Interviewer: The target is DNA repair protein RecO from Oceanospirillales: MQNSSNLTYYVLHRRPYRESSQIVDLFCEKQGRFSALHRVNKKNPALQPFTPYQMQFSGRGDLKYCQHVEINYPSIYSTSSSAVNGGSVKGQFLKGRNLYCGFYLNELIIRLTWKDEPQAELYQVYQQTLLGLLQLENDMQSEPLLRRFEFHLLAVMGYQYNWQQDSDCRDIQANQFYSFDPFSGFNLITVHTHGVPQAQRFPGHALLAIAAEDWQHELSWPVAKHIARLALNPLLGDKPLASRELFKKL

The starting nanobody, numbered sequentially, is: QVQLQESGGGLVQAGGSLRLSCTASGRAFSDALMGWFRQAPGKDREFVAAILDFGNSTDNAGSVKGRFTISRDNAKNTVYLQMNSLKPEDTAVYYCAALGLDEANPDYFYLYWGQGTQVTVSS

Predicted complex (target, then binder):
């Protein structure tokens, strides 16, 4: 009974299909991401991204039709005990920078995950990230949420980094500097190290702060962002993220 | 293939108003995020406003908040930027942009740009 009540779906993207339909790419905890057809009319409005839907599926074709579509907020939307004006985020929409952050998450999922492969942990982090973005008062507070999502995505793809040890399995020291390689992780910089640009010499205290999720540390945000880009860029290849081009500070 | 055509630019006195239009041709943009950017001479292109295809989620840059309103007519595949209380600082080439799917490679988002329309605000 895969499609019994209470499964929640998010729209990752949609495109027009024929006169009055759209193809939607959905993300679900138990089914991963998959495509479906949605008829758009006055009784069935177009599906919105970043909104939790409950629905059923029917039809005989390769792509099923969405049926009985309704917005249905899971309980975590009501139990948010956010430190900033906690309360329900039901019915709220992403605004400002957070709208672009939402598309950025969706673009990463589309580019880097397989269809029809359940990714329950990634789904949970995606949902938590959206909730965090809905609650933010300050656009700059989105940075830790994006970093957490990015590193979970990398882990799903097989790139788990040890933030507490270097590539020789030695503990990262606060007073030392490290380079980052997407395949081997962190490498201690010594007097024998050559060819590492100054901007890519990361202080150990910043790495340890990121590991502890200490976003009050002065360097944790820029260092985490730089490392995430170093790790993601080879996986994305030559085609840039369109969401990043739309808002370059992502 | 999607193409974007801006119109409605021109010369206006400070305090005046203009309405920019951006019409999409090719595949419909009814399901795309669309927006406006501007570029003054010698400056980087900067964000002005964006709208989702439903019209229920919009964003405006802080410098234009309260003065500019983005809106959308999906039947005409057209996005509008109503610019009120114009200032000389608003002088720039205004570009329409659309974020959608690449038809040839639907696993990719693609950012489409218009040709631009000049807005000049005199003091």
């Amino acid at each position: 009974m895969q499609n019994s009540s209470n499964l929640t779906y998010y729209v990752l993207h949609r495109r027009p299909y024929r006169e009055s339909s759209q193809i939607v790419d959905l993300f679900c905890e138990k089914q991963g991401r998959f495509s479906a057809l949605h008829r758009v009319n006055k009784k069935n409005p177009a599906l919105q991204p970043f909104t939790p839907y409950q629905m059923q599926f029917s039809g005989r074709g390769d792509l099923k039709y969405c049926q009985h579509v309704e917005i249905n907020y899971p309980s975590i939307y009501s139990t948010s005990s956010s430190a900033v004006n906690g309360g329900s985020v039901k019915g709220q929409f992403l605004k400002g920078r957070n709208l672009y952050c939402g598309f950025y998450l969706n673009e990463l999922i589309i580019r880097l995950t397989w269809k029809d492969e359940p990714q329950a942990e990634l789904y949970q982090v995606y949902q938590q990230t959206l909730l965090g973005l809905l609650q933010l008062e300050n656009d700059m507070q989105s940075e830790p949420l994006l970093r957490r999502f990015e590193f979970h995505l990398l882990a799903v793809m097989g790139y788990q980094y040890n933030w507490q040890q270097d590539s020789d399995c030695r503990d990262i020291q606060a007073n030392q500097f490290y380079s980052f390689d997407p395949f081997s992780g962190f490498n201690l910089i010594t007097v024998h190290t050559h060819g590492v640009p100054q901007a890519q010499r990361f202080p150990g205290h910043a790495l340890l702060a990121i590991a502890a999720e200490d976003w009050q540390h002065e360097l944790s945000w820029p260092v985490a962002k730089h490392i995430a880009r170093l790790a993601l860029n080879p996986l994305l290849g030559d085609k840039p993220l369109a969401s990043r081009e739309l808002f370059k500070k992502l | 293939q999607v193409q974007l055509q801006e119109s409605g630019g021109g010369l206006v006195q400070a305090g005046g108003s203009l309405r920019l239009s951006c019409t999409a041709s090719g595949r419909a943009f009814s399901d795309a995020l669309m927006g406006w950017f501007r570029q003054a001479p010698g400056k980087d292109r900067e964000f002005v406003a964006a709208i989702l295809d439903f019209g229920n989620s919009t964003d405006n840059a802080g410098s234009v908040k309260g003065r500019f309103t983005i809106s959308r007519d999906n039947a005409k595949n057209t996005v509008y930027l109503q610019m009120n209380s114009l200032k000389p600082e608003d002088t720039a080439v205004y570009y329409c942009a659309a974020l959608g799917l690449d038809e040839a490679n639907p696993d990719y988002f693609y950012l489409y740009w218009g040709q631009g329309t000049q807005v000049t605000v005199s003091s």

Designer: All structures and outcomes here are computed, not measured by experiment.

Interviewer: What does Y108K do?

Designer: The modelled interface deteriorates. Tyr108, in the binder's CDR3, lies against target Arg111 and Lys239, and with lysine no reliable binding arrangement emerges. A positive charge is probably unwelcome beside two others.

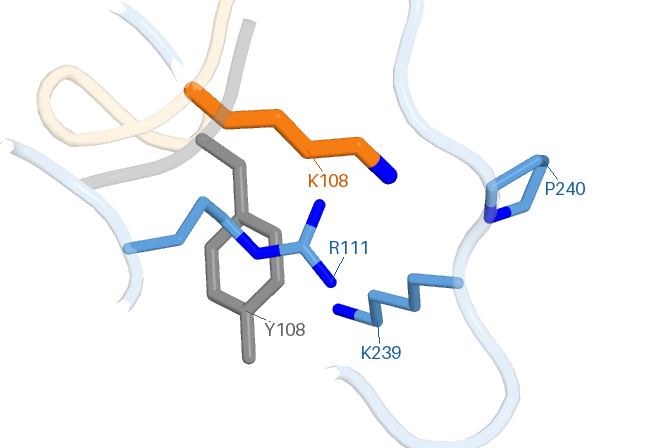
Y108K beside target Arg111, Lys239 and Pro240, with the old side chain gray, the new orange and target residues blue. These views use one predicted model apiece and draw its polar contacts as dashes; some don't hold up in repeat predictions, and the text doesn't count them.

Interviewer: And its neighbour, F109Y?

Designer: It is predicted to be tolerated, with no clear gain. The ring still touches target His13, Glu107 and Ile110, and adds Phe103 and a hydrogen bond to the Leu12 backbone. Binder Asp59, however, trades its bond to target Gly96 for contact with Tyr100. The start remains the running best.

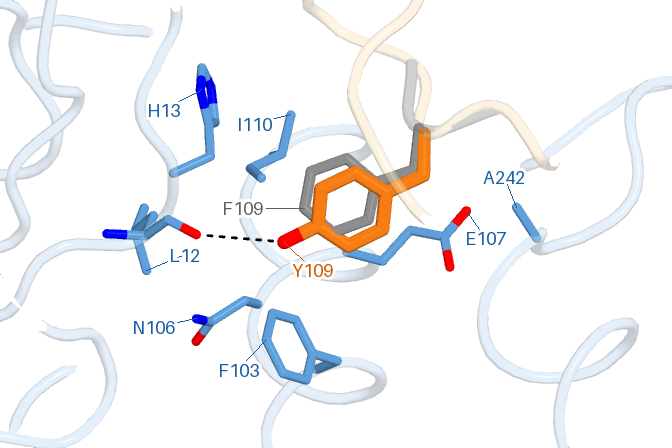
F109Y among target Leu12, His13, Phe103, Glu107 and Ile110.

Interviewer: What about A28D/D59I?

Designer: The modelled interface is about as good as before, so neither is kept. Position 28, in CDR1, has no lasting contact either way. In CDR2, isoleucine gives up the bond to target Gly96 and rests on Phe93, Lys95 and Leu99. The binder shifts, gaining contacts elsewhere but losing the salt bridge from its Asp102 to target Lys239.

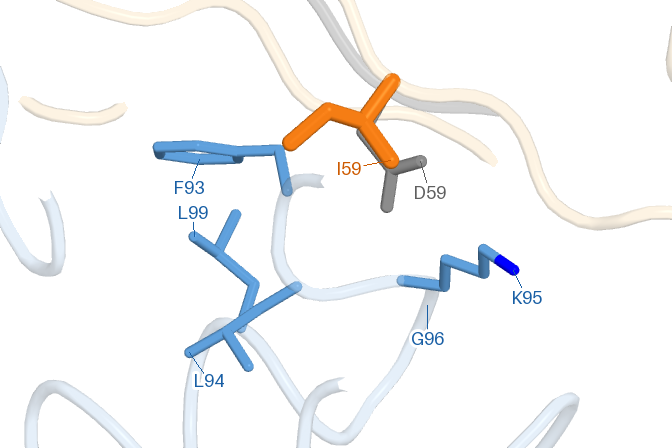
D59I near target Phe93, Lys95, Gly96 and Leu99, with the old binder laid onto the new pose.

Interviewer: How does N56Y/F109R fare?

Designer: The pair is predicted to be damaging. Binder Asn56, in CDR2, originally bonds to target Gln48 and touches Phe93, but this design finds no dependable placement. Arginine may fit the aromatic site at 109 poorly, though the bulkier tyrosine at 56 could equally be responsible.

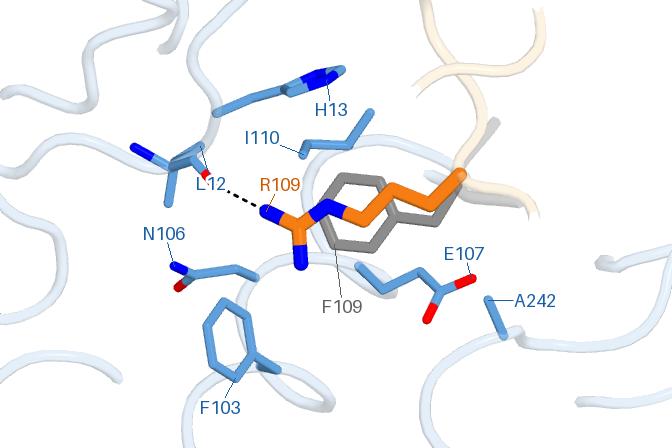
F109R near target His13, Phe103, Glu107 and Ile110.

Interviewer: And L33F/D59Y?

Designer: The modelled interface deteriorates sharply, leaving the binder's position uncertain. Leu33 in CDR1 normally nestles against target Leu99, Tyr100 and Phe103, and binder Asp59 against Gly96. Two added rings may crowd this helical surface, but their effects cannot be separated.

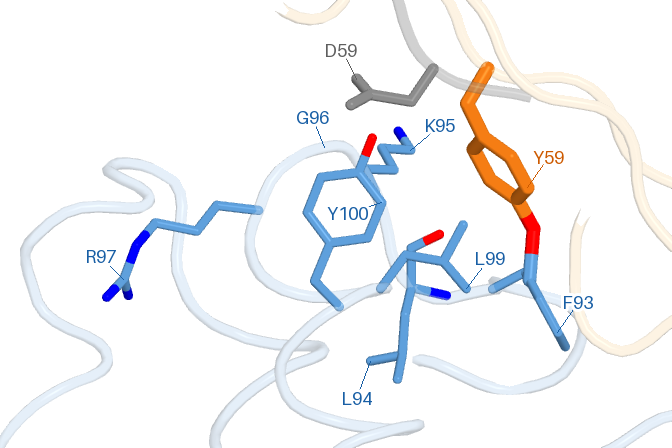
D59Y near target Gly96, Arg97, Leu99 and Tyr100.

Interviewer: What happens with L101W?

Designer: The modelled interface improves greatly, and this becomes the running best. In CDR3, leucine touches target His13 and Arg15, whereas tryptophan covers Arg15 and Pro16. Its broad ring plausibly suits the flat arginine group and the proline. Binder Asp31 also gains a backbone hydrogen bond to target Arg14 and contact with Pro16, while binder Asp107 forms a salt bridge with target Lys115.

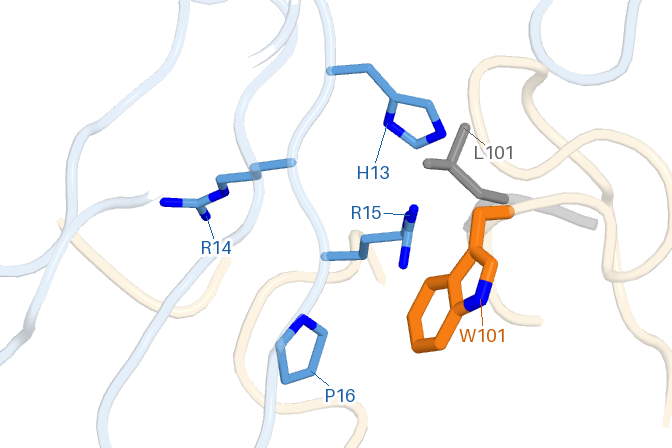
L101W beside target His13, Arg14, Arg15 and Pro16.

Interviewer: From there, what does E103T do?

Designer: It is predicted to be very damaging. Glu103, in CDR3, has no persistent target contact, and threonine only grazes target Arg15 and Pro16. Yet binder Asp31 and Trp101 both lose Pro16, and the Asp102 bridge to target Lys239 disappears. The glutamate may support the loop's shape or complement the nearby positive charge from a distance.

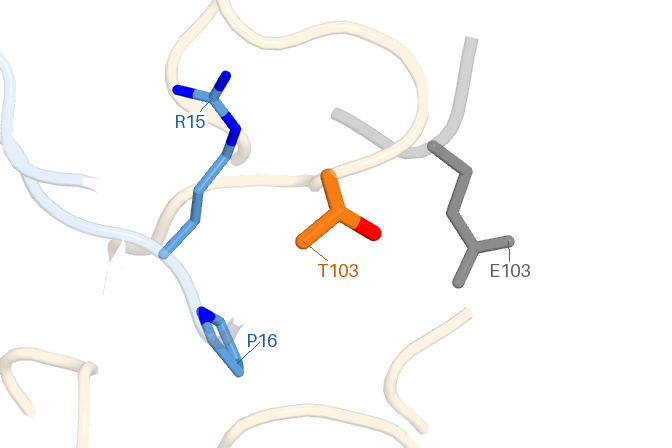
E103T near target Arg15 and Pro16, with the old binder laid onto the new pose.

Interviewer: And P106F, in the same loop?

Designer: Here the modelled interface deteriorates severely. Binder Pro106 rests on target Arg15, and with phenylalanine no trustworthy complex is predicted. Proline restricts the backbone, so it may hold CDR3 in shape; the larger ring may also lack room.

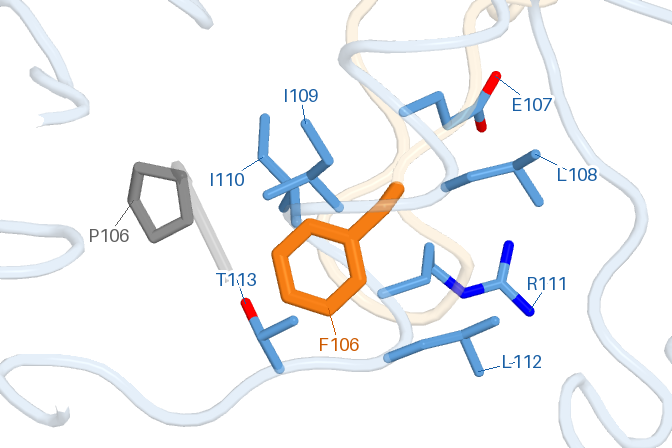
P106F with target Glu107 through Thr113, the variant laid onto the earlier design's pose.

Interviewer: What comes of F54S/Y110S?

Designer: The pair is predicted to be advantageous, and both join L101W in the running best. By now position 54, in CDR2, holds no steady contact with either side chain, and 110, in CDR3, only brushes target Ala242 before and after. Binder Pro106 gains a backbone hydrogen bond to target His13. Shedding underused rings may let the loops settle, but neither substitution can be credited alone.

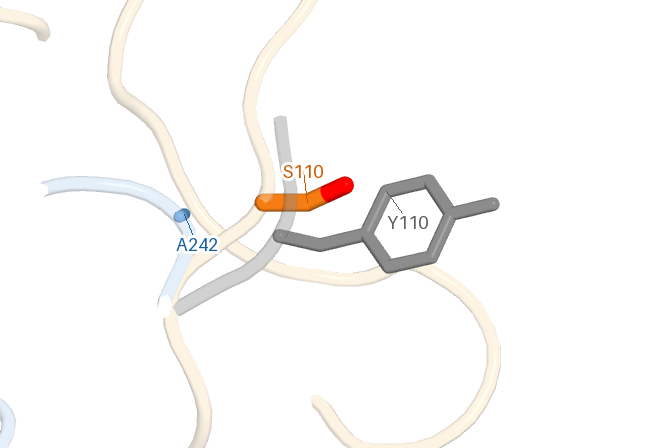
Y110S beside target Ala242.

Interviewer: How about D31P/Y108R?

Designer: That combination is predicted to be damaging. Asp31, in CDR1, hydrogen-bonds to target Arg14 and Gln22 and lies against Arg15 and Pro16; proline keeps none of this. Arginine at binder 108 retains a backbone bond to target His13, but loses Ile110 and brings positive charge near Arg111 and Lys239. Either change could account for the decline.

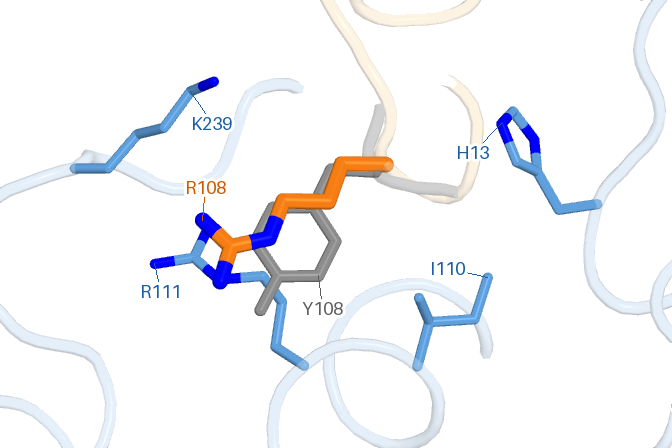
Y108R among target His13, Ile110, Arg111 and Lys239.

Interviewer: What does F109Y do on this background?

Designer: Again the modelled interface is essentially unchanged, so phenylalanine stays. Both rings touch target His13, Phe103, Asn106, Glu107 and Ile110. Tyrosine adds its bond to the Leu12 backbone, perhaps just repaying the cost of removing its hydroxyl from water.

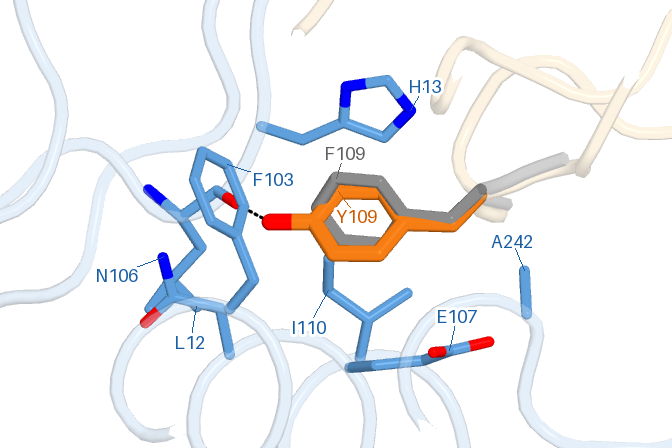
F109Y among target Leu12, His13, Phe103, Asn106, Glu107 and Ile110.

Interviewer: And N56G?

Designer: It is predicted to be tolerated, though it is not carried forward. Binder Asn56 now only touches target Phe93, and glycine drops that contact, suggesting it contributes little.

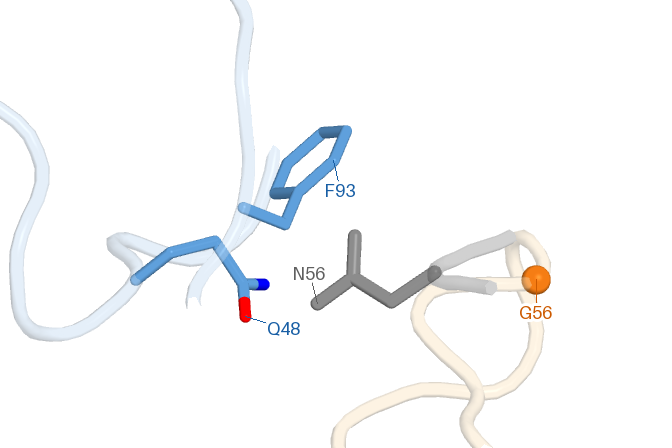
N56G near target Gln48 and Phe93.

Interviewer: What about D53L/F109Y?

Designer: The modelled interface deteriorates. Asp53, in CDR2, makes a salt bridge with target Arg14 and a hydrogen bond to Gln48, and leucine makes neither. Binder Asp31 also loses target Arg15, Pro16 and Gln22. Tyrosine at 109 makes the same contacts as when it is neutral alone, which points to D53L.

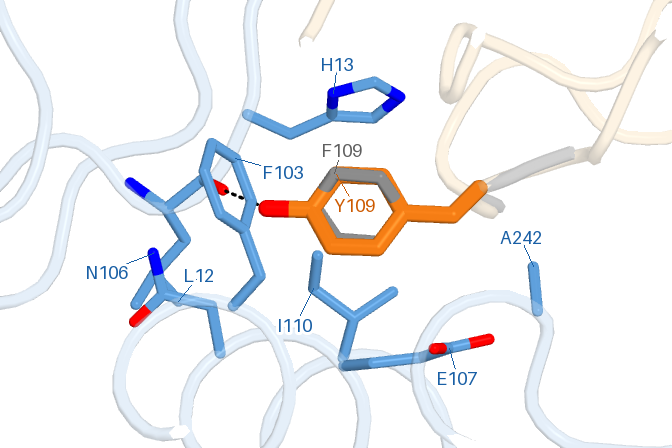
F109Y with target Leu12, His13, Phe103, Glu107 and Ile110.

Interviewer: How does D53Y compare with the running best?

Designer: It too is predicted to be damaging. Tyrosine lies against target Arg14 and hydrogen-bonds to it and to the Leu47 backbone, but the salt bridge and Gln48 bond go. Although binder Asp107 gains a bridge to target Arg15, binder Asp31 loses several contacts. Both replacements suggest that a small, negative side chain suits 53.

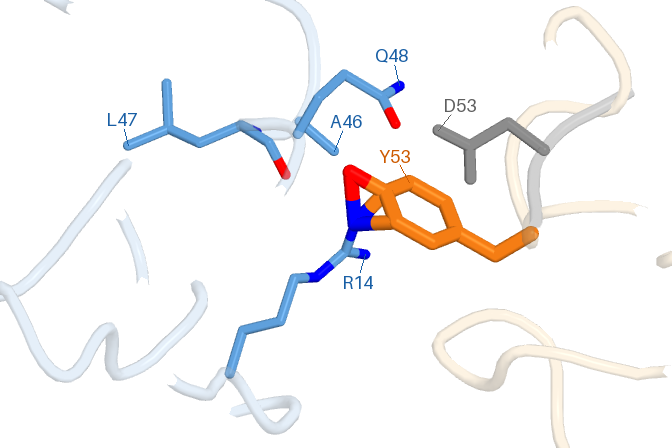
D53Y near target Arg14, Ala46, Leu47 and Gln48.

Interviewer: And Y108F?

Designer: The modelled interface holds steady, and tyrosine is retained. Phenylalanine preserves the backbone bond to target His13 and the contacts with Ile110 and Arg111, adding Lys239. An uncharged ring seems to matter here more than the hydroxyl.

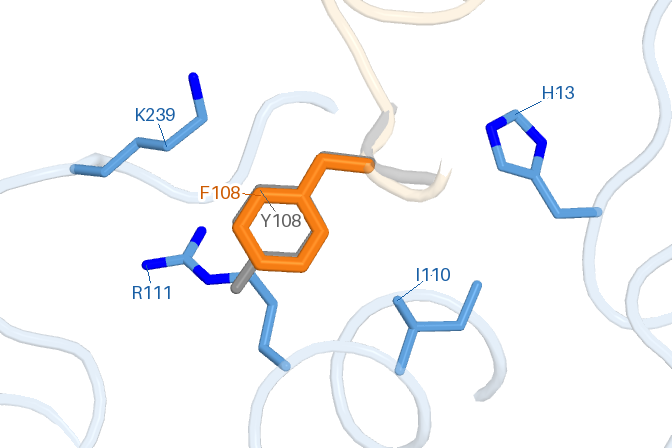
Y108F among target His13, Ile110, Arg111 and Lys239.

Interviewer: What does L52V do?

Designer: With valine, the modelled interface deteriorates. Leu52, in CDR2, spans target Pro49, Phe93 and Phe103. Valine keeps Phe93 and picks up target Leu99 but loses the other two, probably because it is shorter. Binder Asp31 also slips from target Arg15 and Gln22.

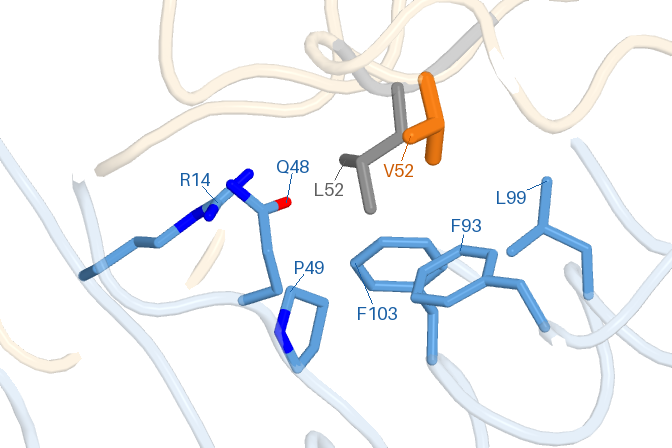
L52V among target Pro49, Phe93, Leu99 and Phe103.

Interviewer: Which design is best overall?

Designer: The one carrying F54S/L101W/Y110S, whose confidently modelled interface improves greatly on the start: QVQLQESGGGLVQAGGSLRLSCTASGRAFSDALMGWFRQAPGKDREFVAAILDSGNSTDNAGSVKGRFTISRDNAKNTVYLQMNSLKPEDTAVYYCAALGWDEANPDYFSLYWGQGTQVTVSS

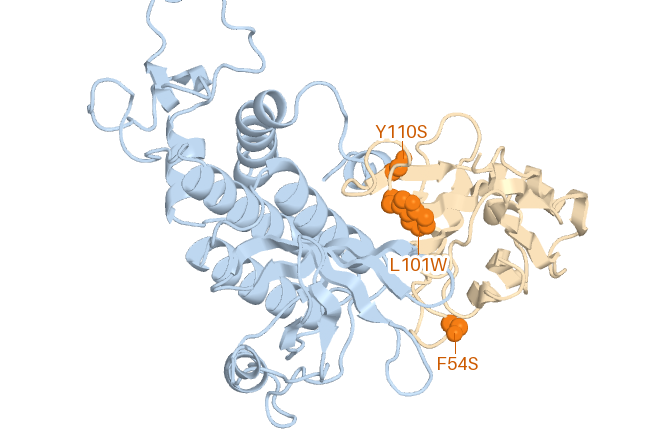
The whole final complex, with the target pale blue, the binder pale orange and side chains that differ from the start as orange spheres.

Interviewer: What does this target want from a binder?

Designer: Along the target strand from His13 to Pro16, the predictions favor tryptophan at binder 101, proline at 106 and aspartate at 53, with Asp31 adding hydrogen bonds. Binder Glu103 is worth keeping despite lacking direct contact, and Asp107 pairs with target Lys115.

On the helices, they favor uncharged aromatic rings at binder 108 and 109, and leucine's reach at 52. Binder Leu33, Leu99 and Leu111, with framework Phe37, Phe47 and Trp113, cover the hydrophobic surface around target Tyr100, Phe103 and Leu246. Serines at binder 54 and 110 help as a pair.

The predictions argue against positive charge near target Arg111 and Lys239, losing the salt bridge to Arg14, and adding rings at binder 33 and 59 together. An extra hydrogen bond alone does not assure stronger predicted binding.